A nanobody against a nuclear transport factor 2 family protein

The starting design was a nanobody of 112 residues, modelled against a nuclear transport factor 2 family protein from Actinomadura. It lay across a helix and the neighbouring strands of the target. All structures and outcomes here are computed predictions, and none has been tested by experiment.

Target sequence: MTADNKSIVQRALAELLQTGSVDALEPLLSDDFLHHRPDSTSKTKAEWLAAVQSALTPLAGMQVEIEHLLADGDHVVMHSRRRLPDGGPETAVIDIWRIDGGLIAECWETIEPAAQAAANLTWWEPVR

Starting nanobody: EVQLVESGGGLVQAGGSLRLSCVASGIVISLSSVAWYRQPPGNERDWVATISSRGIKYADSVKGRFTVSRDNAKNTLYLQMNSLEPEDTATYYCWDKAFEIWGQGTLVTVSS

Structure prediction before any mutation:
């Protein structure tokens, strides 16, 4: 069961990267899918798929490595590193996925670009 | 089903070569760090080689003799073993870091 949920989220990412289209991703999401960001904003399934589709062009050739993939109950935590080709920018990403009935029902996503990581260590200090 | 299946082990004389394969199902190995380990008889499992987005690394004992590669289209990890020595006798396992799963292993016996 937990291995199945890990496979569902990894496949969603793999299909998106392989095809460059949200068409393979769409059937893996529940109809009431929600995607959450750390600023308390959320996107519906349609809004998120549109945002992902728009991002696929500037992200063409992005390399992804999953560092950790952990599962507990209906939730999967995916820790990945992503890098644009030819020495492009790199970021760490944490996604928490909730699986319901074999479909991806919810995601909480945090993104930390490598270039900002040192400055973020002092998040409590005012930005100058 | 999520699994890794090794094959290609067998009996080979010292100085010989073997190529091991590890076929992944339900896992996409291009998105993970994947590795070969080996367990000599009566010993603990030892790291052999890793292939990841940061490159390829080898244990000192196999550098220059073993080559790891992966074929993302076939979702398969390979280990080419050349100049085999009796000390290379072991059960060889592939491992996927993201899923933290092992294959069943394939036995390599190197006779002198």

Residues are numbered sequentially along each chain, without an antibody numbering scheme. In the binder's CDR1 loop, Gly26 and Val28 made backbone hydrogen bonds to the target's helix at Ser7 and Gln10, while Leu31 lay between helix and strand. In CDR2, Ser53 bonded to the target's Glu65, and Arg54 sat near the like charge of the target's Arg81. In CDR3, Lys97 paired with the target's Glu67, Ala98 met its Ile66 and Leu69, and Phe99 reached from Leu69 to the helix. Each candidate carried one or more swaps in the binder and was compared with the working design, the best found up to that point.

The first candidate was S33A in CDR1, where serine only grazed the target's Glu65. Were the binder to take on this swap, the predicted result would be no change in binding. Alanine grazed Glu65 too, and the binder's Leu31 picked up the target's Gln10. The serine hydroxyl apparently contributed little.

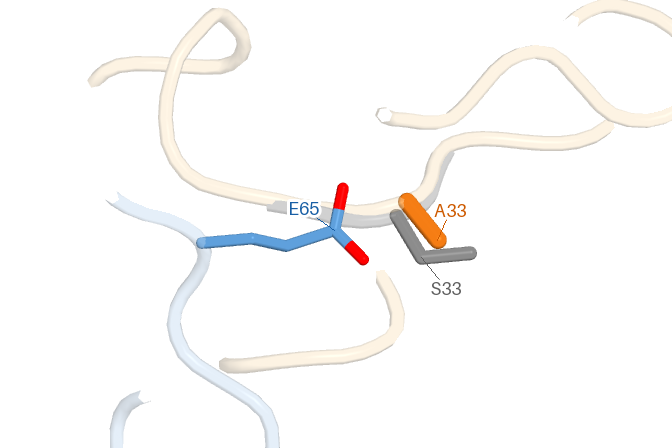
S33A beside the target's Glu65, with the old side chain in gray, the new one in orange and target residues in blue. The close-ups each come from a single predicted structure, whose polar contacts are dashed; only those that persist from model to model count as bonds in the text.

V28T changed a CDR1 valine that rested against the target's Gln10 and Ala14. By prediction, the variant should bind as well as the working design. Threonine kept the backbone bond to Gln10 and the contact with Ala14, while the packing against Gln10 passed to the binder's Leu31. The two side chains have nearly the same shape, which may explain the tolerance.

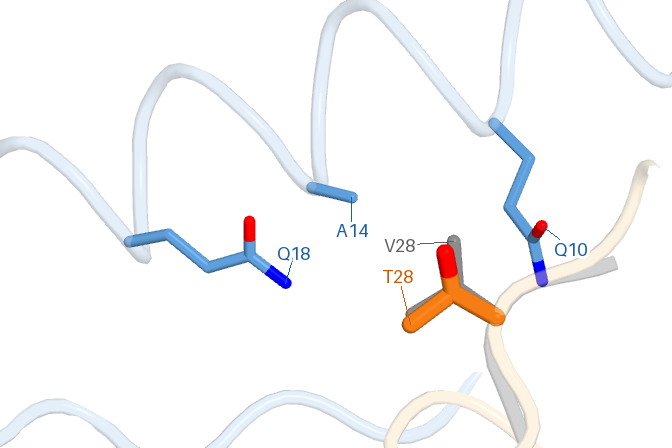
V28T with the target's Gln10, Ala14 and Gln18.

I56E replaced a CDR2 isoleucine that had no lasting contact with the target. The variant kept its computed affinity. Glutamate found no partner either, so the added charge was presumably too far from the interface to matter.

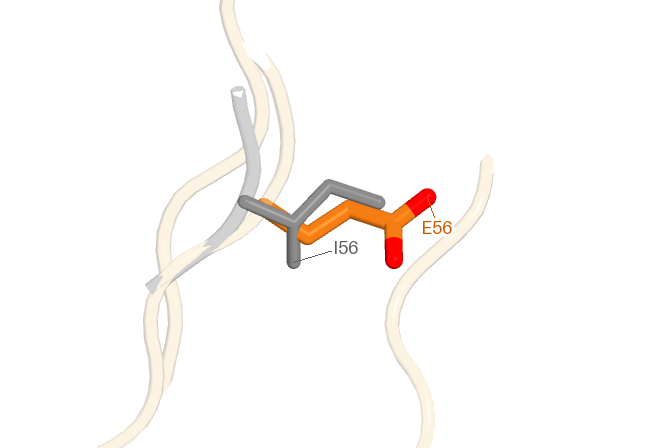
I56E, with no target residue near enough to draw.

F99V removed the CDR3 ring that lay against the target's Lys6, Ser7, Gln10 and Leu69. Its predicted binding was judged equivalent. Valine reached only Leu69, but the backbones of the binder's Gly26 and Ser53 gained hydrogen bonds to the target's Gln10 and Arg83, respectively. Either these made up the difference or the ring's helix contacts were worth little.

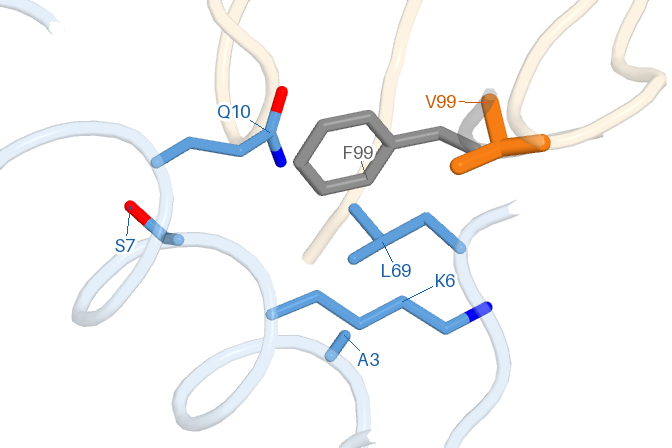
F99V with the target's Ala3, Lys6, Ser7, Gln10 and Leu69.

L31H altered the leucine that nestled among the target's Leu13, Ala14, Val64 and Ile66 and bonded to Ile66 backbone to backbone. Carrying it, the binder was predicted to be weaker than the working design. Histidine kept the backbone bond, but its side chain met only Ala14. A flat, polar ring probably suited this hydrophobic patch less well than leucine did.

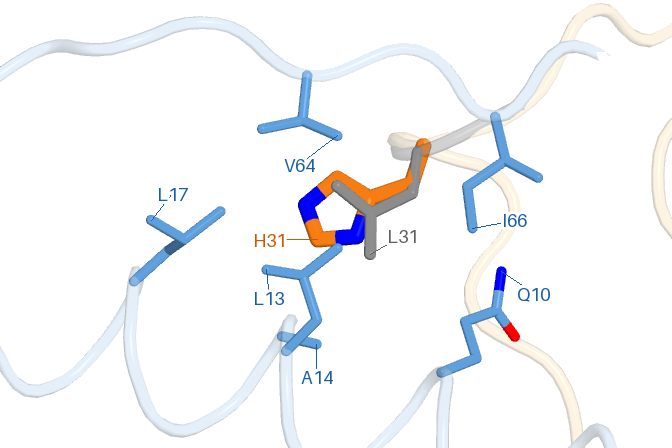
L31H among the target's Gln10, Leu13, Ala14, Leu17, Val64 and Ile66.

S33R returned to the serine at the fringe of the target's Glu65. With this swap, the expected result would be unchanged binding. Arginine formed salt bridges with Glu65 and Glu67, but the binder's Lys97 lost its own bridge to Glu67, and the binder's Glu1 came near the target's similarly charged Asp4. The gains and losses may simply have cancelled.

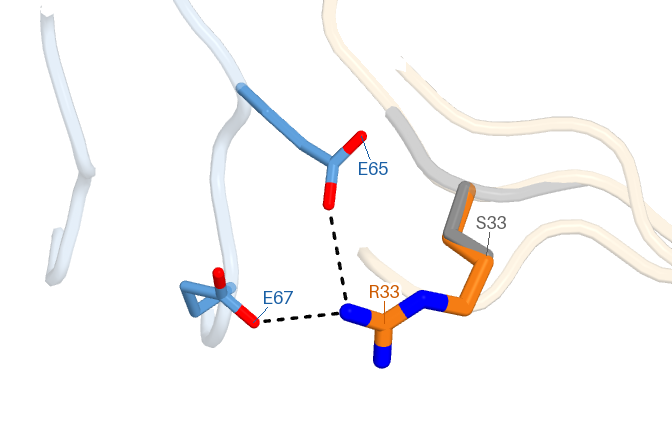
S33R with the target's Glu65 and Glu67.

S32R changed the adjacent serine, which brushed the target's Glu65 and Ile66. The prediction was that this variant should bind far less tightly than the working design. It could not be placed reliably on the target, so no new contacts can be described. One possibility is that a long side chain had no room so close to the strand.

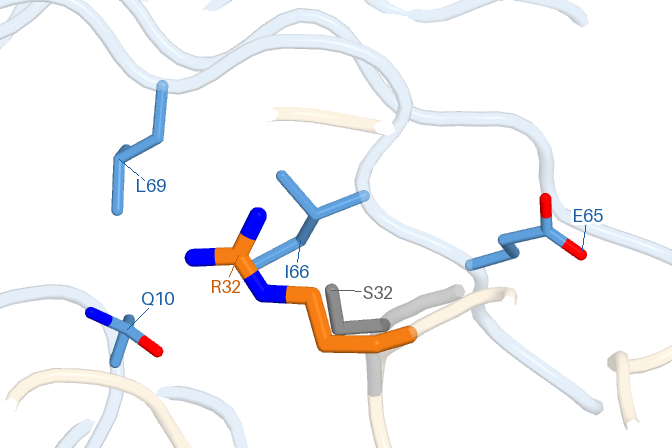
S32R with the target's Gln10, Glu65, Ile66 and Leu69.

K97Y replaced the CDR3 lysine that formed a salt bridge with the target's Glu67. The variant lost affinity in the model. Tyrosine made no lasting contact, and the binder's Ala98 came away from the target's Ile66. New contacts from the binder's Leu31 to Gln10 and Ser33 to Glu65 did not compensate. The likely cost was a looser hold of CDR3 on the strand.

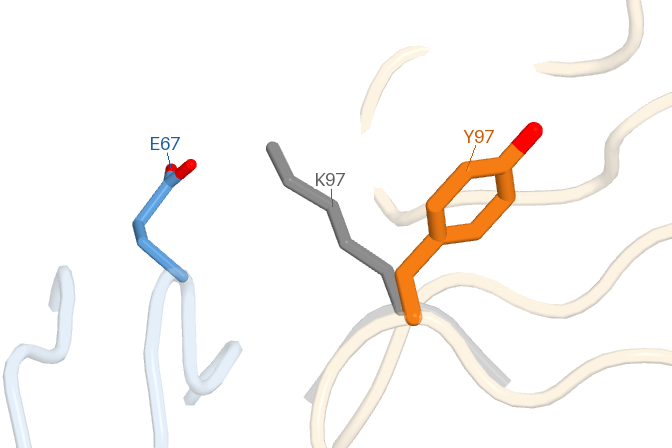
K97Y beside the target's Glu67.

S53N changed the CDR2 serine that lay against the target's Glu65 and bonded to it through both side chain and backbone. Its computed binding was judged equal to that of the working design. Asparagine kept the packing and the backbone bond, but turned its side-chain bond to the backbone of the target's Val64. This looked like an even trade.

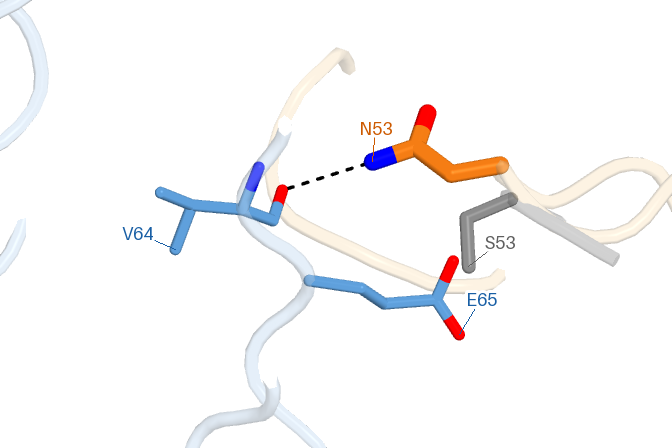
S53N with the target's Val64 and Glu65.

S52G removed a CDR2 side chain that only skimmed the target's Glu65. Carrying it, the binder was probably no different in predicted strength. Glycine remained just as marginal, suggesting that the serine had done little for the interface.

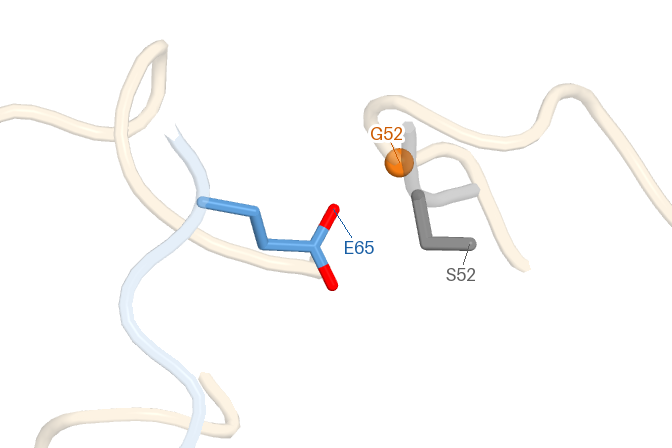
S52G beside the target's Glu65.

G26A added a methyl group to the CDR1 glycine whose backbone bonded to the target's Ser7. Were the binder to adopt it, the predicted result would be a large loss of binding. Alanine had no lasting contact, and the binder's Val28 also lost its hold on the target's Gln10 and Ala14. Glycine can take backbone angles that other residues find costly, and the loop may have needed these to lie along the helix.

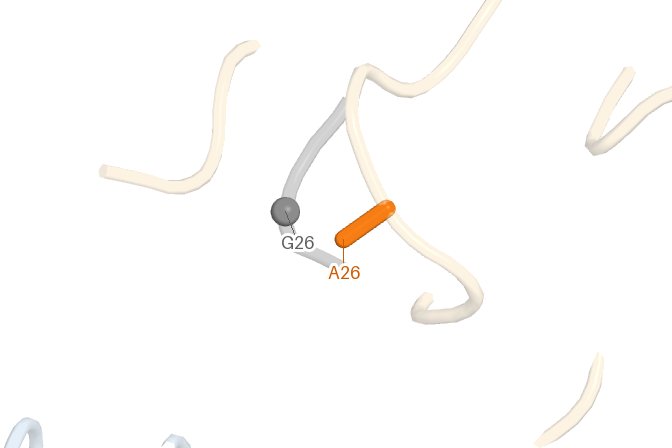
G26A, with the old binder laid onto the new pose and no target residue near enough to draw.

I27M changed the next residue in the loop, an isoleucine in faint contact with the target's Gln10. In the model, the variant should bind as tightly as the working design. Methionine's contact was equally faint, so this side chain seemed to have little direct role.

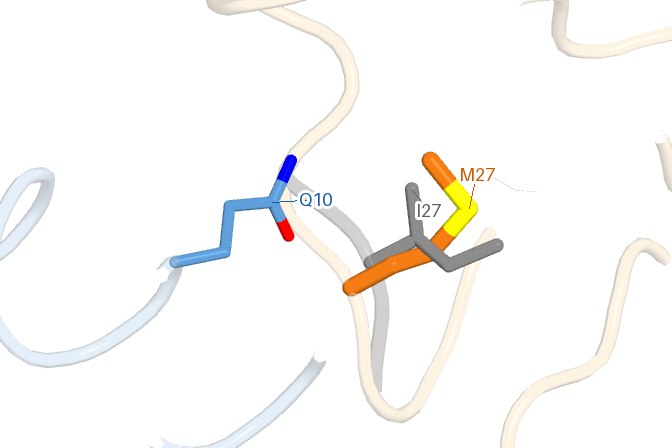
I27M beside the target's Gln10.

S53M revisited the serine hydrogen-bonded to the target's Glu65. The variant gained predicted affinity and became the working design. Methionine lay against the target's Gln63, Glu65, Arg81 and Arg83, with backbone bonds to Glu65 and Arg83. These target residues are polar at their tips but have hydrocarbon stems. A long, flexible, nonpolar side chain could plausibly cover those stems where serine and asparagine fell short.

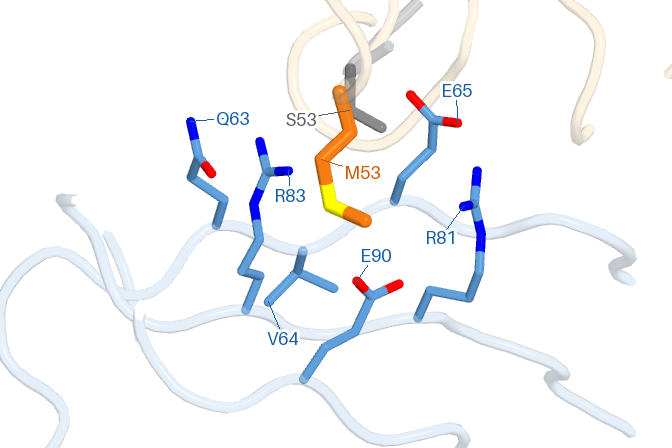
S53M with the target's Gln63, Val64, Glu65, Arg81, Arg83 and Glu90.

The next candidate combined G26K, I27S, S32W and S52Y. Gly26 had bonded to the target's Ser7, while the other three had lightly touched Gln10, Glu65 or Ile66. Its predicted binding was judged far worse, and the pose shifted. Trp32 met the target's Gln63 and Glu65 and bonded to the backbone of Val64, and Tyr52 met Glu65. Lys26 and Ser27 merely grazed the target's Gln18 and Leu17, and the binder's Val28 left Gln10 and Ala14 for Leu17. No single swap can be blamed, although replacing Gly26 and enlarging Ser32 had each been costly alone.

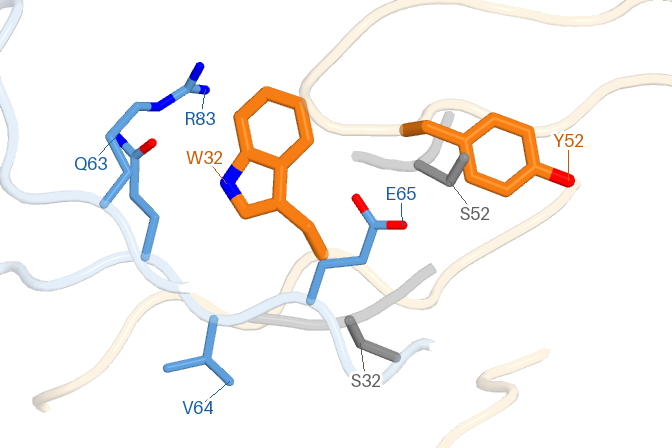
S32W and S52Y with the target's Gln63, Val64, Glu65 and Arg83, the old binder laid onto the new pose.

S30W enlarged a CDR1 serine that just reached the target's Val64. Carrying it, the binder was expected to be about as strong as the working design, so it was not kept. Tryptophan spread over the target's Ala14, Leu17 and Gln18. The contacts do not explain why this extra coverage brought no gain.

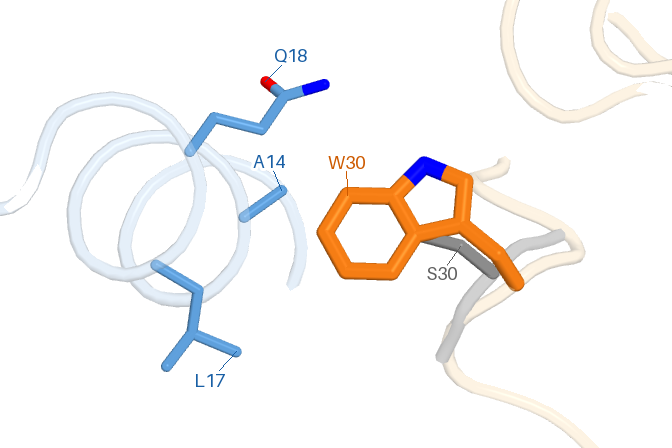
S30W with the target's Ala14, Leu17 and Gln18.

M53D replaced the methionine lying across the target's Gln63, Glu65, Arg81 and Arg83. With this swap, the computed result would be a loss of binding. Aspartate formed salt bridges with both arginines and kept the backbone bond to Glu65, but it also placed a negative charge beside that glutamate. Repulsion and reduced nonpolar coverage probably outweighed the bridges, which tend to be worth little when exposed to water.

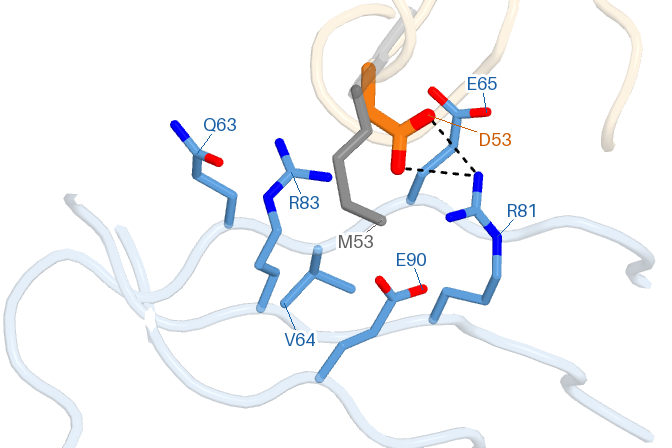
M53D with the target's Gln63, Val64, Glu65, Arg81, Arg83 and Glu90.

V28F returned to the valine resting on the target's Gln10 and Ala14. By prediction, the variant should bind more tightly, and it became the working design, with Met53 retained. Phenylalanine kept the valine's contacts and extended to the target's Arg11. The broad ring likely covered more of the helix than valine or threonine could.

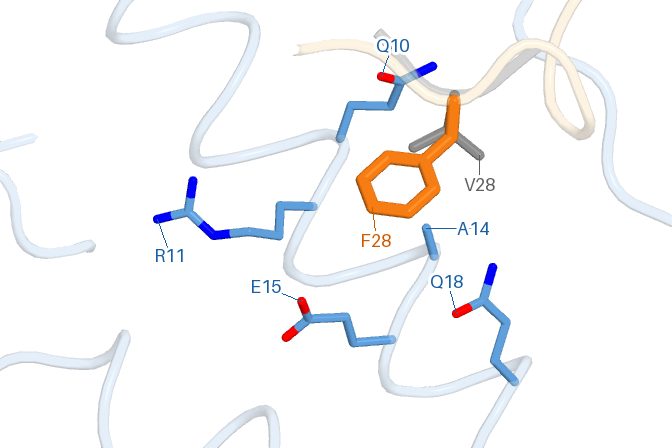
V28F with the target's Gln10, Arg11, Ala14, Glu15 and Gln18.

F28L then exchanged that ring, which spanned the target's Gln10, Arg11 and Ala14, for an aliphatic side chain. The variant lost modelled affinity. Leucine preserved the backbone bond to Gln10 but rested only on Ala14. This suggested that the ring's shape and reach mattered more than hydrophobicity alone.

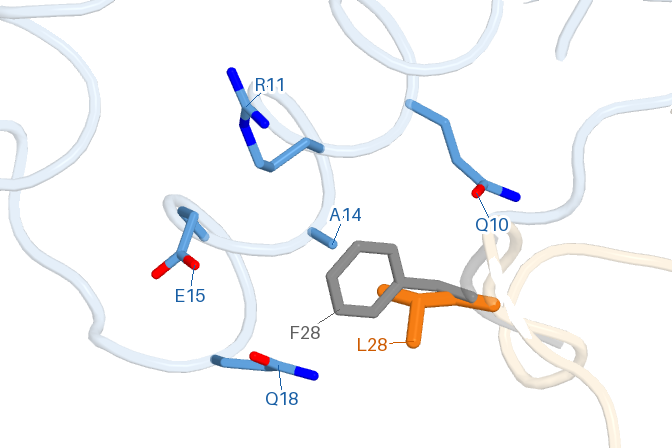
F28L with the target's Gln10, Arg11, Ala14, Glu15 and Gln18.

Another candidate combined S30W, S32A, S33K and V34N in CDR1. The three serines had lightly touched the target's strand from Val64 to Ile66, and Val34 had no lasting contact. Its predicted binding was judged better, and all four swaps entered the working design. Trp30 again covered the target's Ala14, Leu17 and Gln18, while Ala32 and Lys33 stayed marginal and Asn34 made no steady contact. The binder's Leu31 traded packing on the target's Ile66 for Gln10, and Lys97 traded its salt bridge with Glu67 for a bond to that residue's backbone. Since S30W alone had been neutral in an earlier working design, the gain cannot be assigned to any one swap.

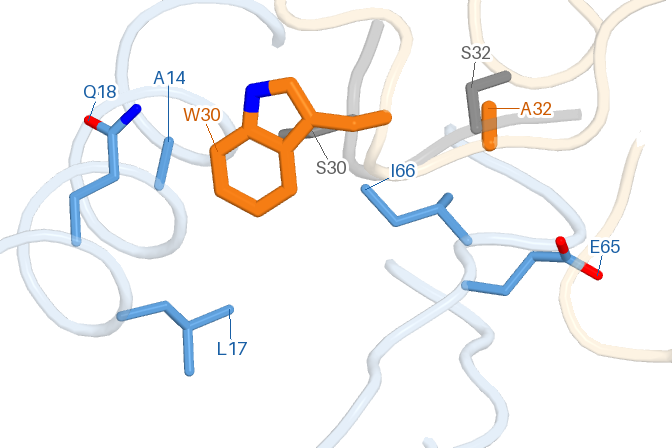
S30W and S32A with the target's Ala14, Leu17, Gln18, Glu65 and Ile66.

That candidate was the best overall, carrying V28F, S30W, S32A, S33K, V34N and S53M. It was predicted to bind far better than the starting design, and its interface was modelled with confidence.

Final nanobody: EVQLVESGGGLVQAGGSLRLSCVASGIFIWLAKNAWYRQPPGNERDWVATISMRGIKYADSVKGRFTVSRDNAKNTLYLQMNSLEPEDTATYYCWDKAFEIWGQGTLVTVSS

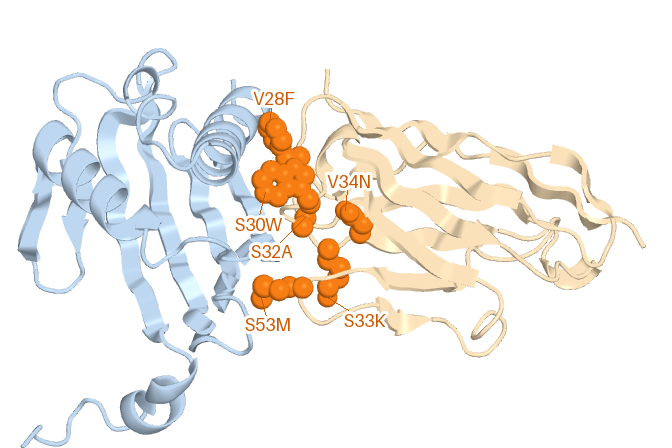
The final complex, with the target in pale blue, the binder in pale orange and the side chains that differ from the start as orange spheres.

Taken together, the predictions favored a binder that covered both helix and strands with well-fitted nonpolar side chains. They favored an aromatic ring at binder position 28, over the target's Gln10, Arg11 and Ala14, and leucine at 31, against Leu13, Ala14 and Val64 with a backbone bond to Ile66. At 53 they favored a long, uncharged side chain across the target's Gln63, Glu65, Arg81 and Arg83. Lysine at 97 was preferred to tyrosine near the target's Glu67, although the salt bridge itself was dispensable. Tryptophan fitted at 30 without a demonstrated benefit of its own, and positions 27, 33, 52, 56 and 99 tolerated the single swaps tried.

The predictions also favored keeping glycine at binder position 26, even though its bond to the target's Ser7 was absent from the final interface, and keeping position 32 small. The changes to avoid were a polar ring at 31, a return to an aliphatic side chain at 28, and a negative charge at 53. Adding salt bridges did not by itself improve predicted binding, whereas both single swaps that did improve it extended the packing over the target's surface.